Client: My target is a DUF3168 domain-containing protein: MLTELLELVADTAEKNCSLGTEISLEELPADGGIYAELGEGFTESVSYNKQEVKTIPVLFLCRHADQKRCLEQLCEIAGYLQGLKKYPQGKTFSWLDTTVAKEPSKIGRDEDGVYHYSCILNCKIYC

The starting design is a 65-residue minibinder: DPPYENLREEVKSKKTGKLERATFLYDKRRNALFVLVKGRLTQVSAEEIKSEKDFERVVNEILAQ

Co-folded model of the target and the binder:
């Protein structure tokens, strides 16, 4: 379920946003790129009449020498996913909504002059 | 086919004037219709939602509770 969600979210962004690169799910590419993982710290479960709705954070990281590029890519991902009225369906869950938990923002710049940006999206699912 | 159908809408709250994000979810396995708004999942009857005009009314009834 959680692996399927992460893959579905990343695939949806790749197919619908003009990113120019694939979103990595294993590691942040050394030479630049976009990476996504399930956020840490909480998964929220809301029970009502034997049903479950969960809020699953998804962290996006972008690394690029041009910080405008980092910001543009994350803003496009966040804007697209937040704006959908009908989300792609998982096999074991329904993706109901996406909201921005943390807006795209700068994390820092490493010793090689490469900028790091992040955002966090809250994905609400029914399972 | 997945056992769920859903549609996310933005609905203006009559109480606050703010746009609220609401999701209408049909669970095919349970033959049950739900509205998710402000973190709460509320079951609604199919008779309450016969057209798109009913979406705004039903969401606002929930928000007034």
């Amino acid at each position: 379920m959680l692996t399927e969600l992460l893959e579905l979210v990343a695939d949806t962004a790749e197919k619908n946003c003009s990113l120019g690169t694939e979103i990595s799910l294993e590691e942040l590419p050394a030479d630049g790129g976009i990476y996504a993982e399930l956020g840490e710290g909480f998964t929220e479960s809301v029970s009502y009449n034997k049903q479950e709705v969960k809020t699953i954070p998804v962290l996006f990281l972008c690394r690029h020498a041009d910080q405008k590029r980092c910001l543009e890519q994350l803003c496009e991902i966040a804007g697209y996913l937040q704006g959908l009225k009908k989300y792609p369906q998982g096999k074991t869950f329904s993706w109901l909504d996406t909201t921005v938990a943390k807006e795209p923002s700068k994390i820092g710049r490493d010793e090689d002059g490469v900028y790091h940006y992040s955002c966090i999206l809250n994905c609400k699912i029914y399972c | 086919d997945p056992p769920y159908e859903n549609l996310r809408e933005e609905v203006k709250s009559k109480k606050t004037g703010k746009l609220e994000r609401a999701t209408f979810l049909y669970d095919k396995r349970r033959n049950a219709l739900f509205v998710l708004v402000k973190g709460r999942l509320t079951q609604v009857s199919a008779e309450e939602i016969k057209s798109e005009k009913d979406f705004e009314r039903v969401v606002n009834e929930i928000l007034a509770q």

Where do they meet?

Consultant: The binder's strands lie against the target's strand residues Ser94 to Thr99, with Val53 and Tyr126 alongside, and against a helix end and loop from Gln82 to Phe93. However plausible they look, all structures and binding effects here are predictions, not measurements.

Client: In the first trial, what does L36Q/L41A do to affinity?

Consultant: It lowers predicted affinity sharply, leaving no reliable pose. The binder's Leu36, on strand 3, and Leu41, on strand 4, both rest on target Val53 and reach Leu96 and Tyr126 respectively. Making one polar and the other small may strip away too much hydrophobic packing.

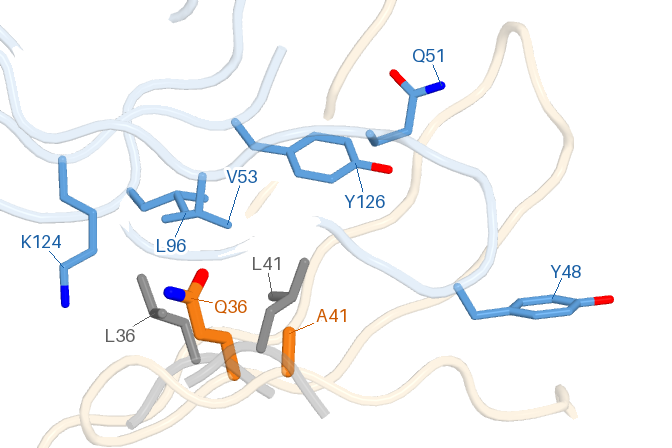
L36Q/L41A near target Val53, Leu96 and Tyr126, with old side chains gray, new ones orange and target residues blue. Throughout, dashed lines are the polar contacts of just the one model drawn; the description keeps to bonds found in a majority of the models.

Client: Will the target be bound less tightly after R8Y/R21H?

Consultant: Yes, far less tightly in the prediction, with no dependable pose. Binder Arg8 and Arg21, on strands 1 and 2, both form salt bridges with target Asp97 and hydrogen-bond to its neighboring backbone. Tyrosine and histidine probably cannot replace their charge and reach.

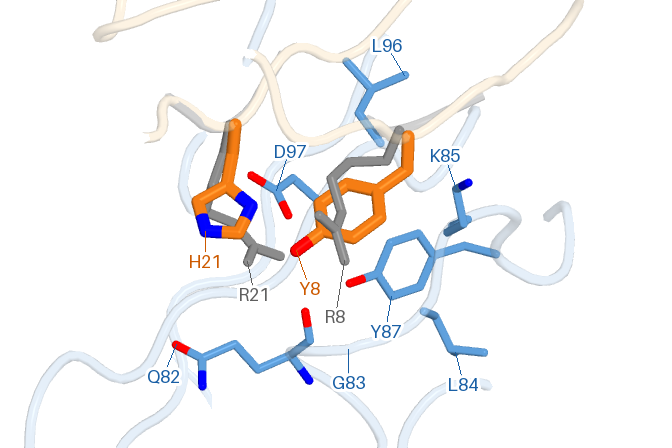
R8Y/R21H laid onto the earlier pose, near target Gln82, Lys85 and Asp97.

Client: Does L7V/D27T compromise recognition?

Consultant: Yes, predicted recognition suffers badly, and the binder's placement becomes uncertain. Its Leu7, on strand 1, lies against target Lys85, while Asp27, on strand 2, hydrogen-bonds to target Tyr126. Either branched replacement could spoil the fit.

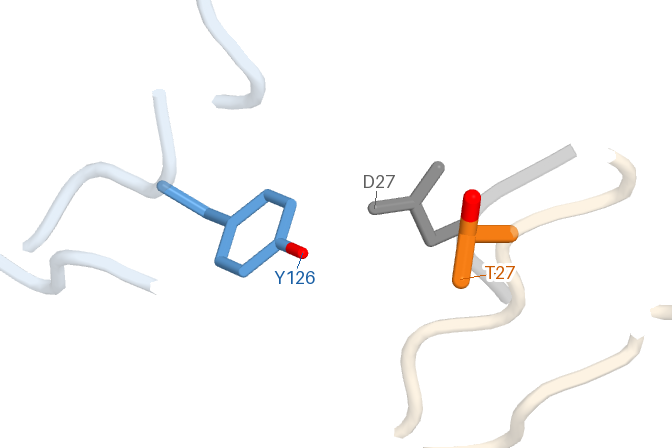
D27T laid onto the earlier pose, beside target Tyr126.

Client: Is E9R/R21Q predicted to bind more strongly?

Consultant: No, it appears to bind much more weakly, without a trustworthy pose. The substitutions remove the charges that pair binder Glu9, on strand 1, with target Lys85, and binder Arg21 with target Asp97. The new arginine might also repel the lysine.

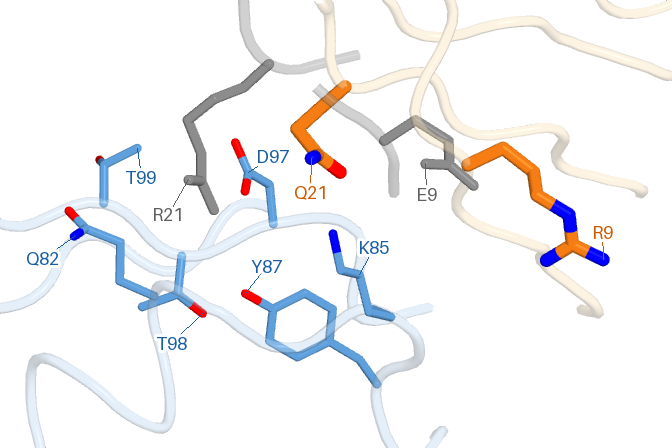
E9R/R21Q near target Lys85 and Asp97.

Client: Would P2H/L41A hurt the binder's grip?

Consultant: Yes, it should weaken predicted binding greatly, and no convincing pose emerges. Binder Pro2, in the opening loop, sits against target Gln89, and Leu41 covers target Val53 and Tyr126. L41A recurs here, which makes it suspect, but neither trial isolates it.

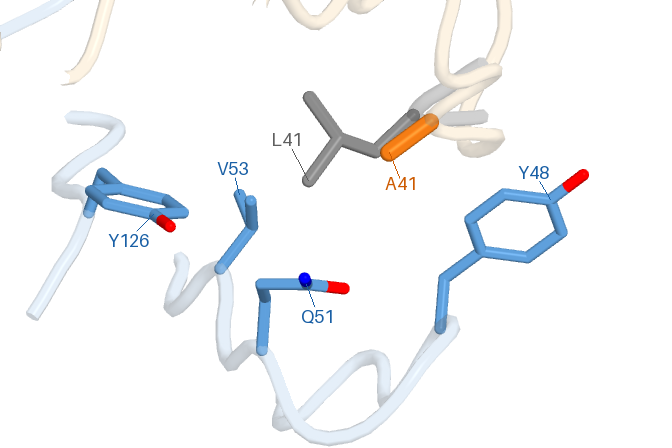
L41A laid onto the earlier pose, near target Val53 and Tyr126.

Client: Is Y4F harmful or helpful to the complex?

Consultant: Very helpful, by prediction, and it becomes the working design. The binder's ring, on strand 1, still meets target Phe93, Ser94 and Tyr126 and now adds Thr92, while binder Arg8 gains target Tyr87. The hydroxyl had no evident hydrogen-bond partner on the target, so removing it may let the ring settle better.

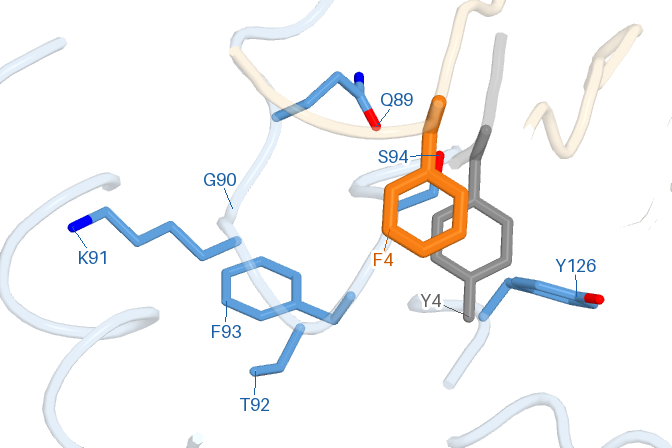
Y4F among target Thr92, Phe93, Ser94 and Tyr126.

Client: What does L25Q do to the working design's affinity?

Consultant: Computed affinity drops steeply, and no pose is credible. Binder Leu25, on strand 2, contacts target Leu96 and Tyr126. A polar amide is probably costly to bury against that hydrophobic pair.

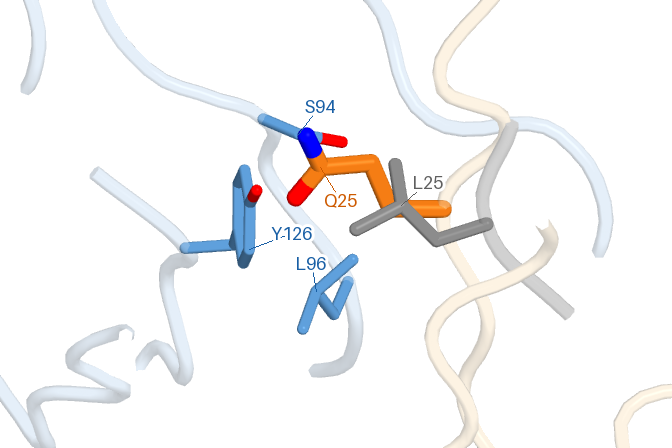
L25Q laid onto the earlier pose, near target Leu96 and Tyr126.

Client: Will the target be held less tightly after F34W/L41F?

Consultant: Yes, much less tightly, as modelled. On the binder's strand 3, Phe34 touches target Gln51 and Tyr126, whereas tryptophan touches Ser47 instead. Binder Phe41 keeps target Val53 and Tyr126 but loses the leucine's contact with Tyr48. Together, the larger side chains may be too bulky.

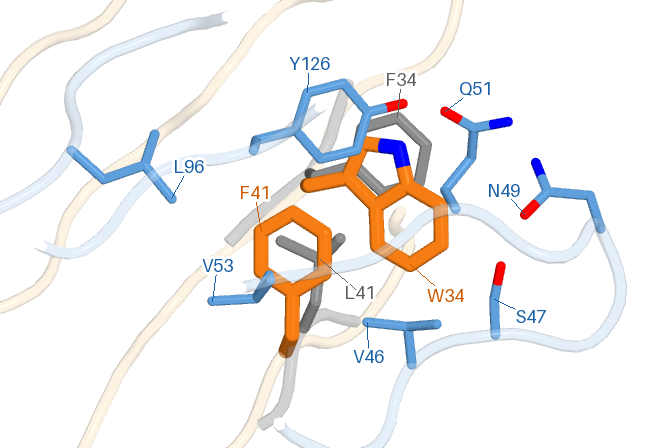
F34W/L41F near target Ser47, Gln51, Val53 and Tyr126.

Client: Does E9S compromise recognition?

Consultant: Yes, severely, in the prediction. Binder Glu9 forms a salt bridge with target Lys85, while the short, neutral serine makes no lasting contact. As the only substitution, it suggests that this charge pair matters.

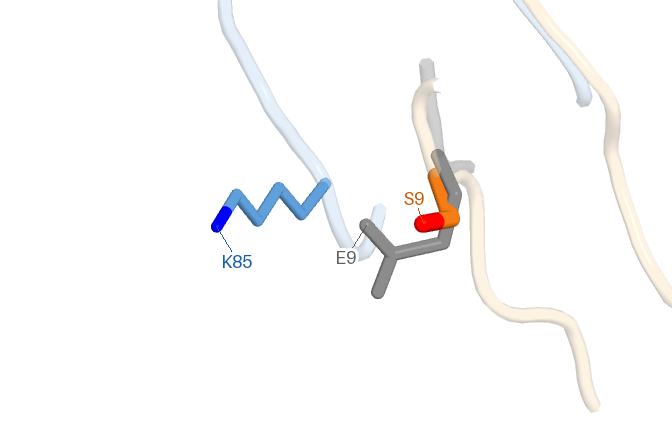
E9S beside target Lys85.

Client: Is F34I/L41K predicted to bind more strongly?

Consultant: No, it appears far weaker, with no reliable pose. The binder gives up its ring against target Gln51 and Tyr126, and puts a charge where leucine covers target Tyr48, Val53 and Tyr126. Either could disturb this largely hydrophobic patch.

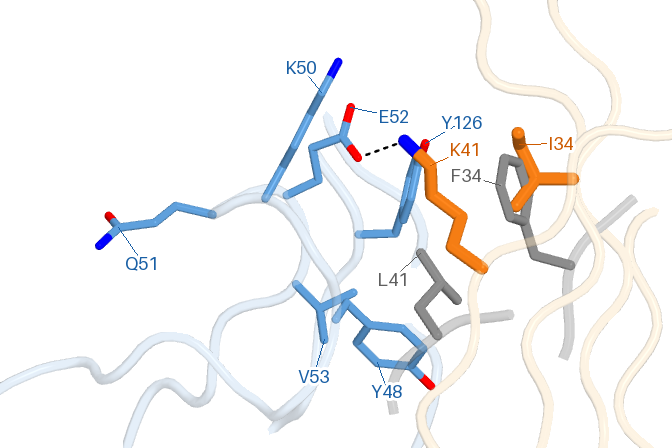
F34I/L41K near target Tyr48, Gln51, Val53 and Tyr126.

Client: Would N6A/K38G hurt the grip?

Consultant: No, it is expected to improve it, and both substitutions enter the working design. Binder Asn6, on strand 1, hydrogen-bonds to target Gln89, Ser94 and the Trp95 backbone, whereas alanine only grazes that area. Binder loop position 38 has no steady contact before or after. Elsewhere, binder Pro2 and Pro3 gain target Gly90 and Lys91, and Arg30 hydrogen-bonds to target Gln51. The binder may seat more closely, but neither substitution can take sole credit.

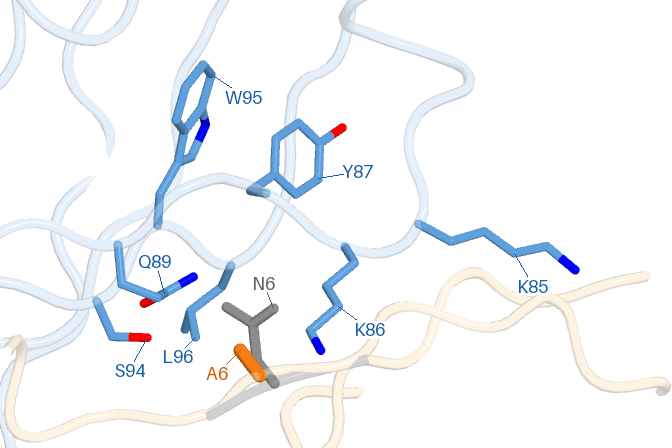
N6A near target Gln89, Ser94 and Trp95.

Client: Is P3L/R21Q harmful or helpful?

Consultant: Very harmful to the predicted complex. In the binder's opening loop, leucine merely brushes target Lys91, where proline rested, and Pro2 loses its contacts. Binder Gln21 keeps none of arginine's links to target Gln82, Asp97, Thr98 and Thr99. Either loss could be responsible.

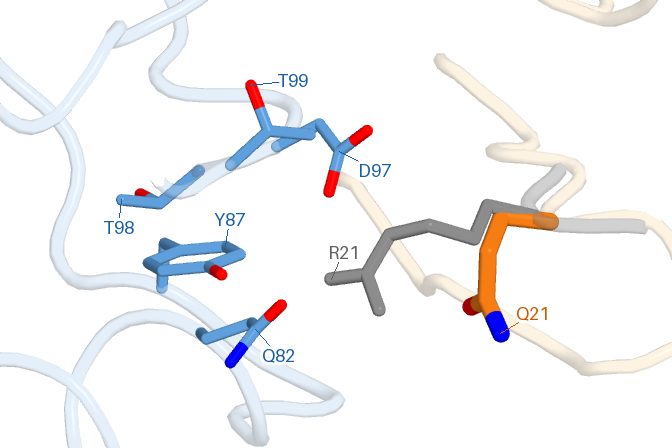
R21Q near target Gln82, Asp97, Thr98 and Thr99.

Client: What does R8V/R21P do to affinity?

Consultant: Predicted affinity falls heavily, and the pose is unresolved. Valine cannot reproduce binder Arg8's side-chain hydrogen bonds to the target's Gly83 and Leu84 backbone, and neither replacement can pair with target Asp97. Proline may also distort the binder's strand.

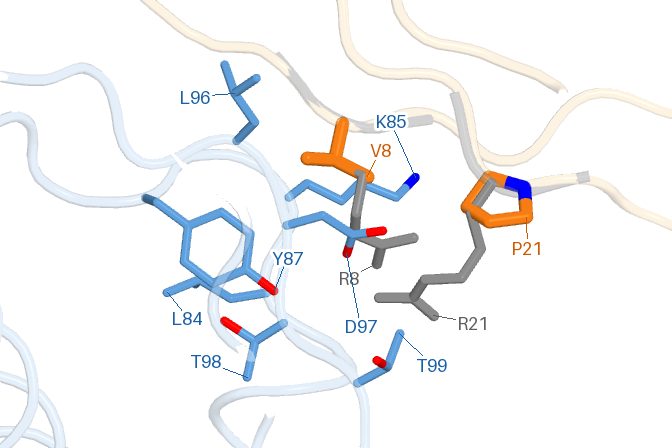
R8V/R21P laid onto the earlier pose, near target Leu84, Lys85 and Asp97.

Client: Will binding be less tight after P3W?

Consultant: Yes, far less tight in the prediction. Tryptophan swaps proline's packing on target Lys91 for a hydrogen bond to its backbone, and binder Pro2 loses target Gly90. Proline's rigidity may help hold the two loops together.

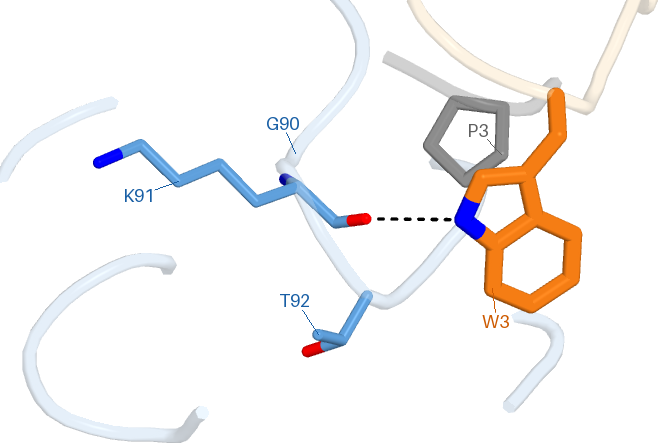
P3W beside target Gly90, Lys91 and Thr92.

Client: Does A6L compromise recognition?

Consultant: Yes, modelled recognition is much poorer. The binder adopts a different pose, with its Leu6 against target Asn49. Alanine sits lightly near target Gln89 and Trp95, where there is probably too little room for leucine.

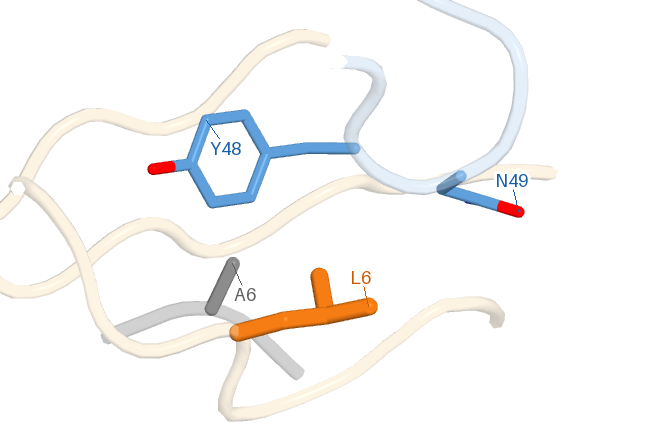
A6L with the old binder laid onto the new pose, near target Tyr48 and Asn49.

Client: Is F4Q predicted to bind more strongly?

Consultant: No, it appears much weaker. The binder's ring lies against target Phe93, Ser94 and Tyr126, but glutamine only skims Gln89 and Ser94. Binder Pro2 also loses its contacts, and Arg30 its hydrogen bond to target Tyr126. The ring seems to anchor this end of the interface.

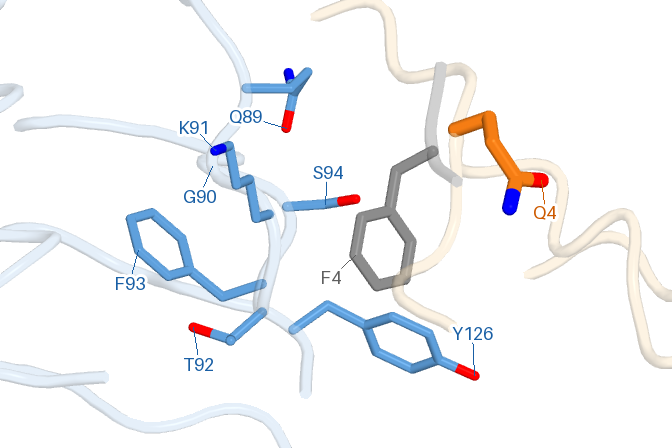
F4Q near target Gln89, Phe93, Ser94 and Tyr126.

Client: Would R21F hurt the grip?

Consultant: Yes, predicted binding weakens greatly. Phenylalanine makes no stable contact, forfeiting the salt bridge to target Asp97 and backbone hydrogen bonds to Gln82 and Thr98. Binder Glu9 also loses target Lys85. This trial isolates position 21, and suggests that bulk cannot replace arginine's charge and hydrogen bonding.

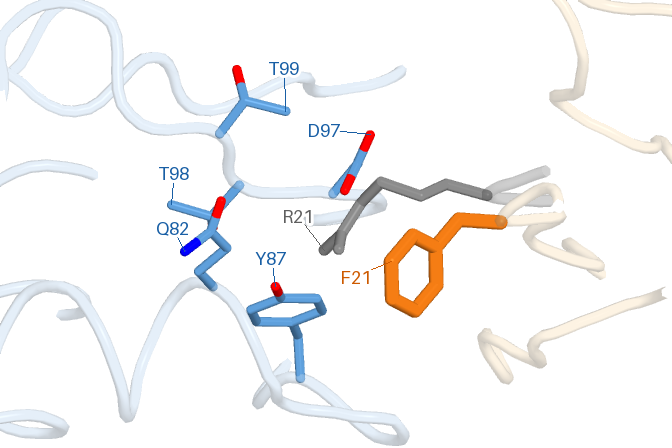
R21F near target Gln82, Asp97 and Thr98.

Client: Is L25G harmful or helpful?

Consultant: Strongly harmful, as computed. Glycine has no side chain to cover target Leu96 and Tyr126, and the binder's prolines lose target Gly90 and Lys91. Together with L25Q, this points to a need for hydrophobic bulk here.

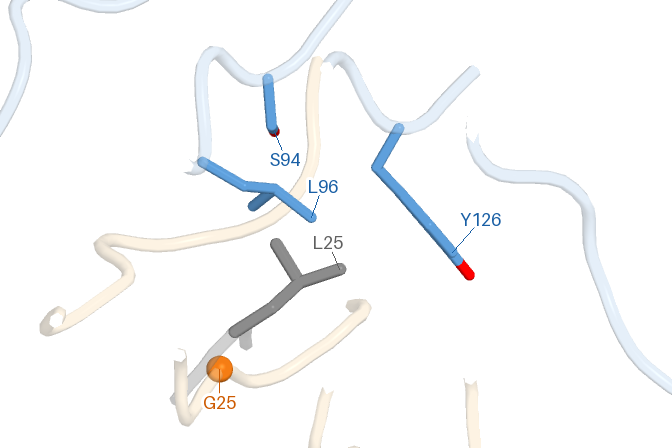
L25G near target Leu96 and Tyr126.

Client: What does L36D/F55Q do to affinity?

Consultant: It raises predicted affinity, and both substitutions join the working design. Binder Leu36 touches target Val53, Leu96 and Lys124. Aspartate gives up Val53, keeps Leu96 and forms a salt bridge with Lys124, while binder Arg30 and Phe34 lose target Gln51 and Tyr126 respectively. Position 55, on the binder's second helix, has no steady contact either way. The new charge pair, which the earlier Gln36 could not offer, is a plausible cause, though F55Q may contribute.

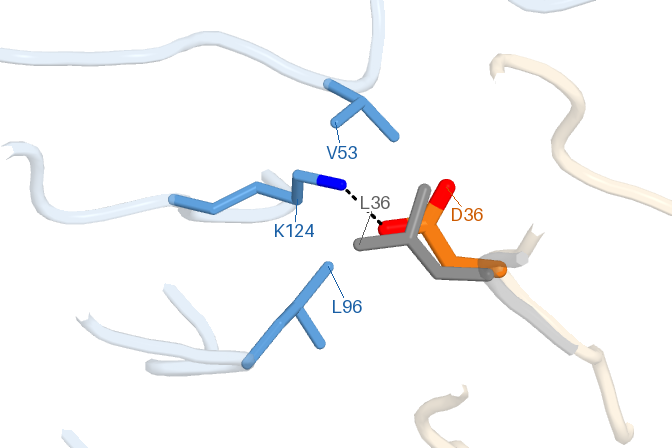
L36D near target Val53, Leu96 and Lys124.

Client: Which design is best overall?

Consultant: The one carrying Y4F/N6A/L36D/K38G/F55Q, which has a confidently modelled interface and is predicted to bind far better than the start: DPPFEALREEVKSKKTGKLERATFLYDKRRNALFVDVGGRLTQVSAEEIKSEKDQERVVNEILAQ

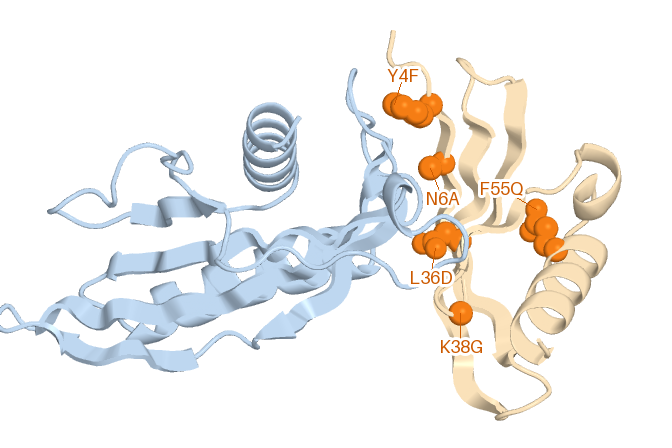
The final complex, with the target pale blue, the binder pale orange and side chains that differ from the start as orange spheres.

Client: So what does this target want from a binder?

Consultant: The predictions favor hydrophobic anchors flanked by matched charges. The anchors are binder Phe4 against target Phe93 and Tyr126, and binder Leu25 against target Leu96 and Tyr126. The charge pairs are binder Arg8 and Arg21 with target Asp97, binder Glu9 with target Lys85, and probably binder Asp36 with target Lys124. The binder also does best with proline at position 3 and a small residue at 6. Its Leu41, over target Val53, looks worth keeping, although it, Arg8 and Asp36 are only tested alongside other substitutions.

The predictions argue against shrinking the anchors or making them polar, removing or reversing the paired charges, and adding bulk at binder positions 3 and 6 or at 34 and 41 together.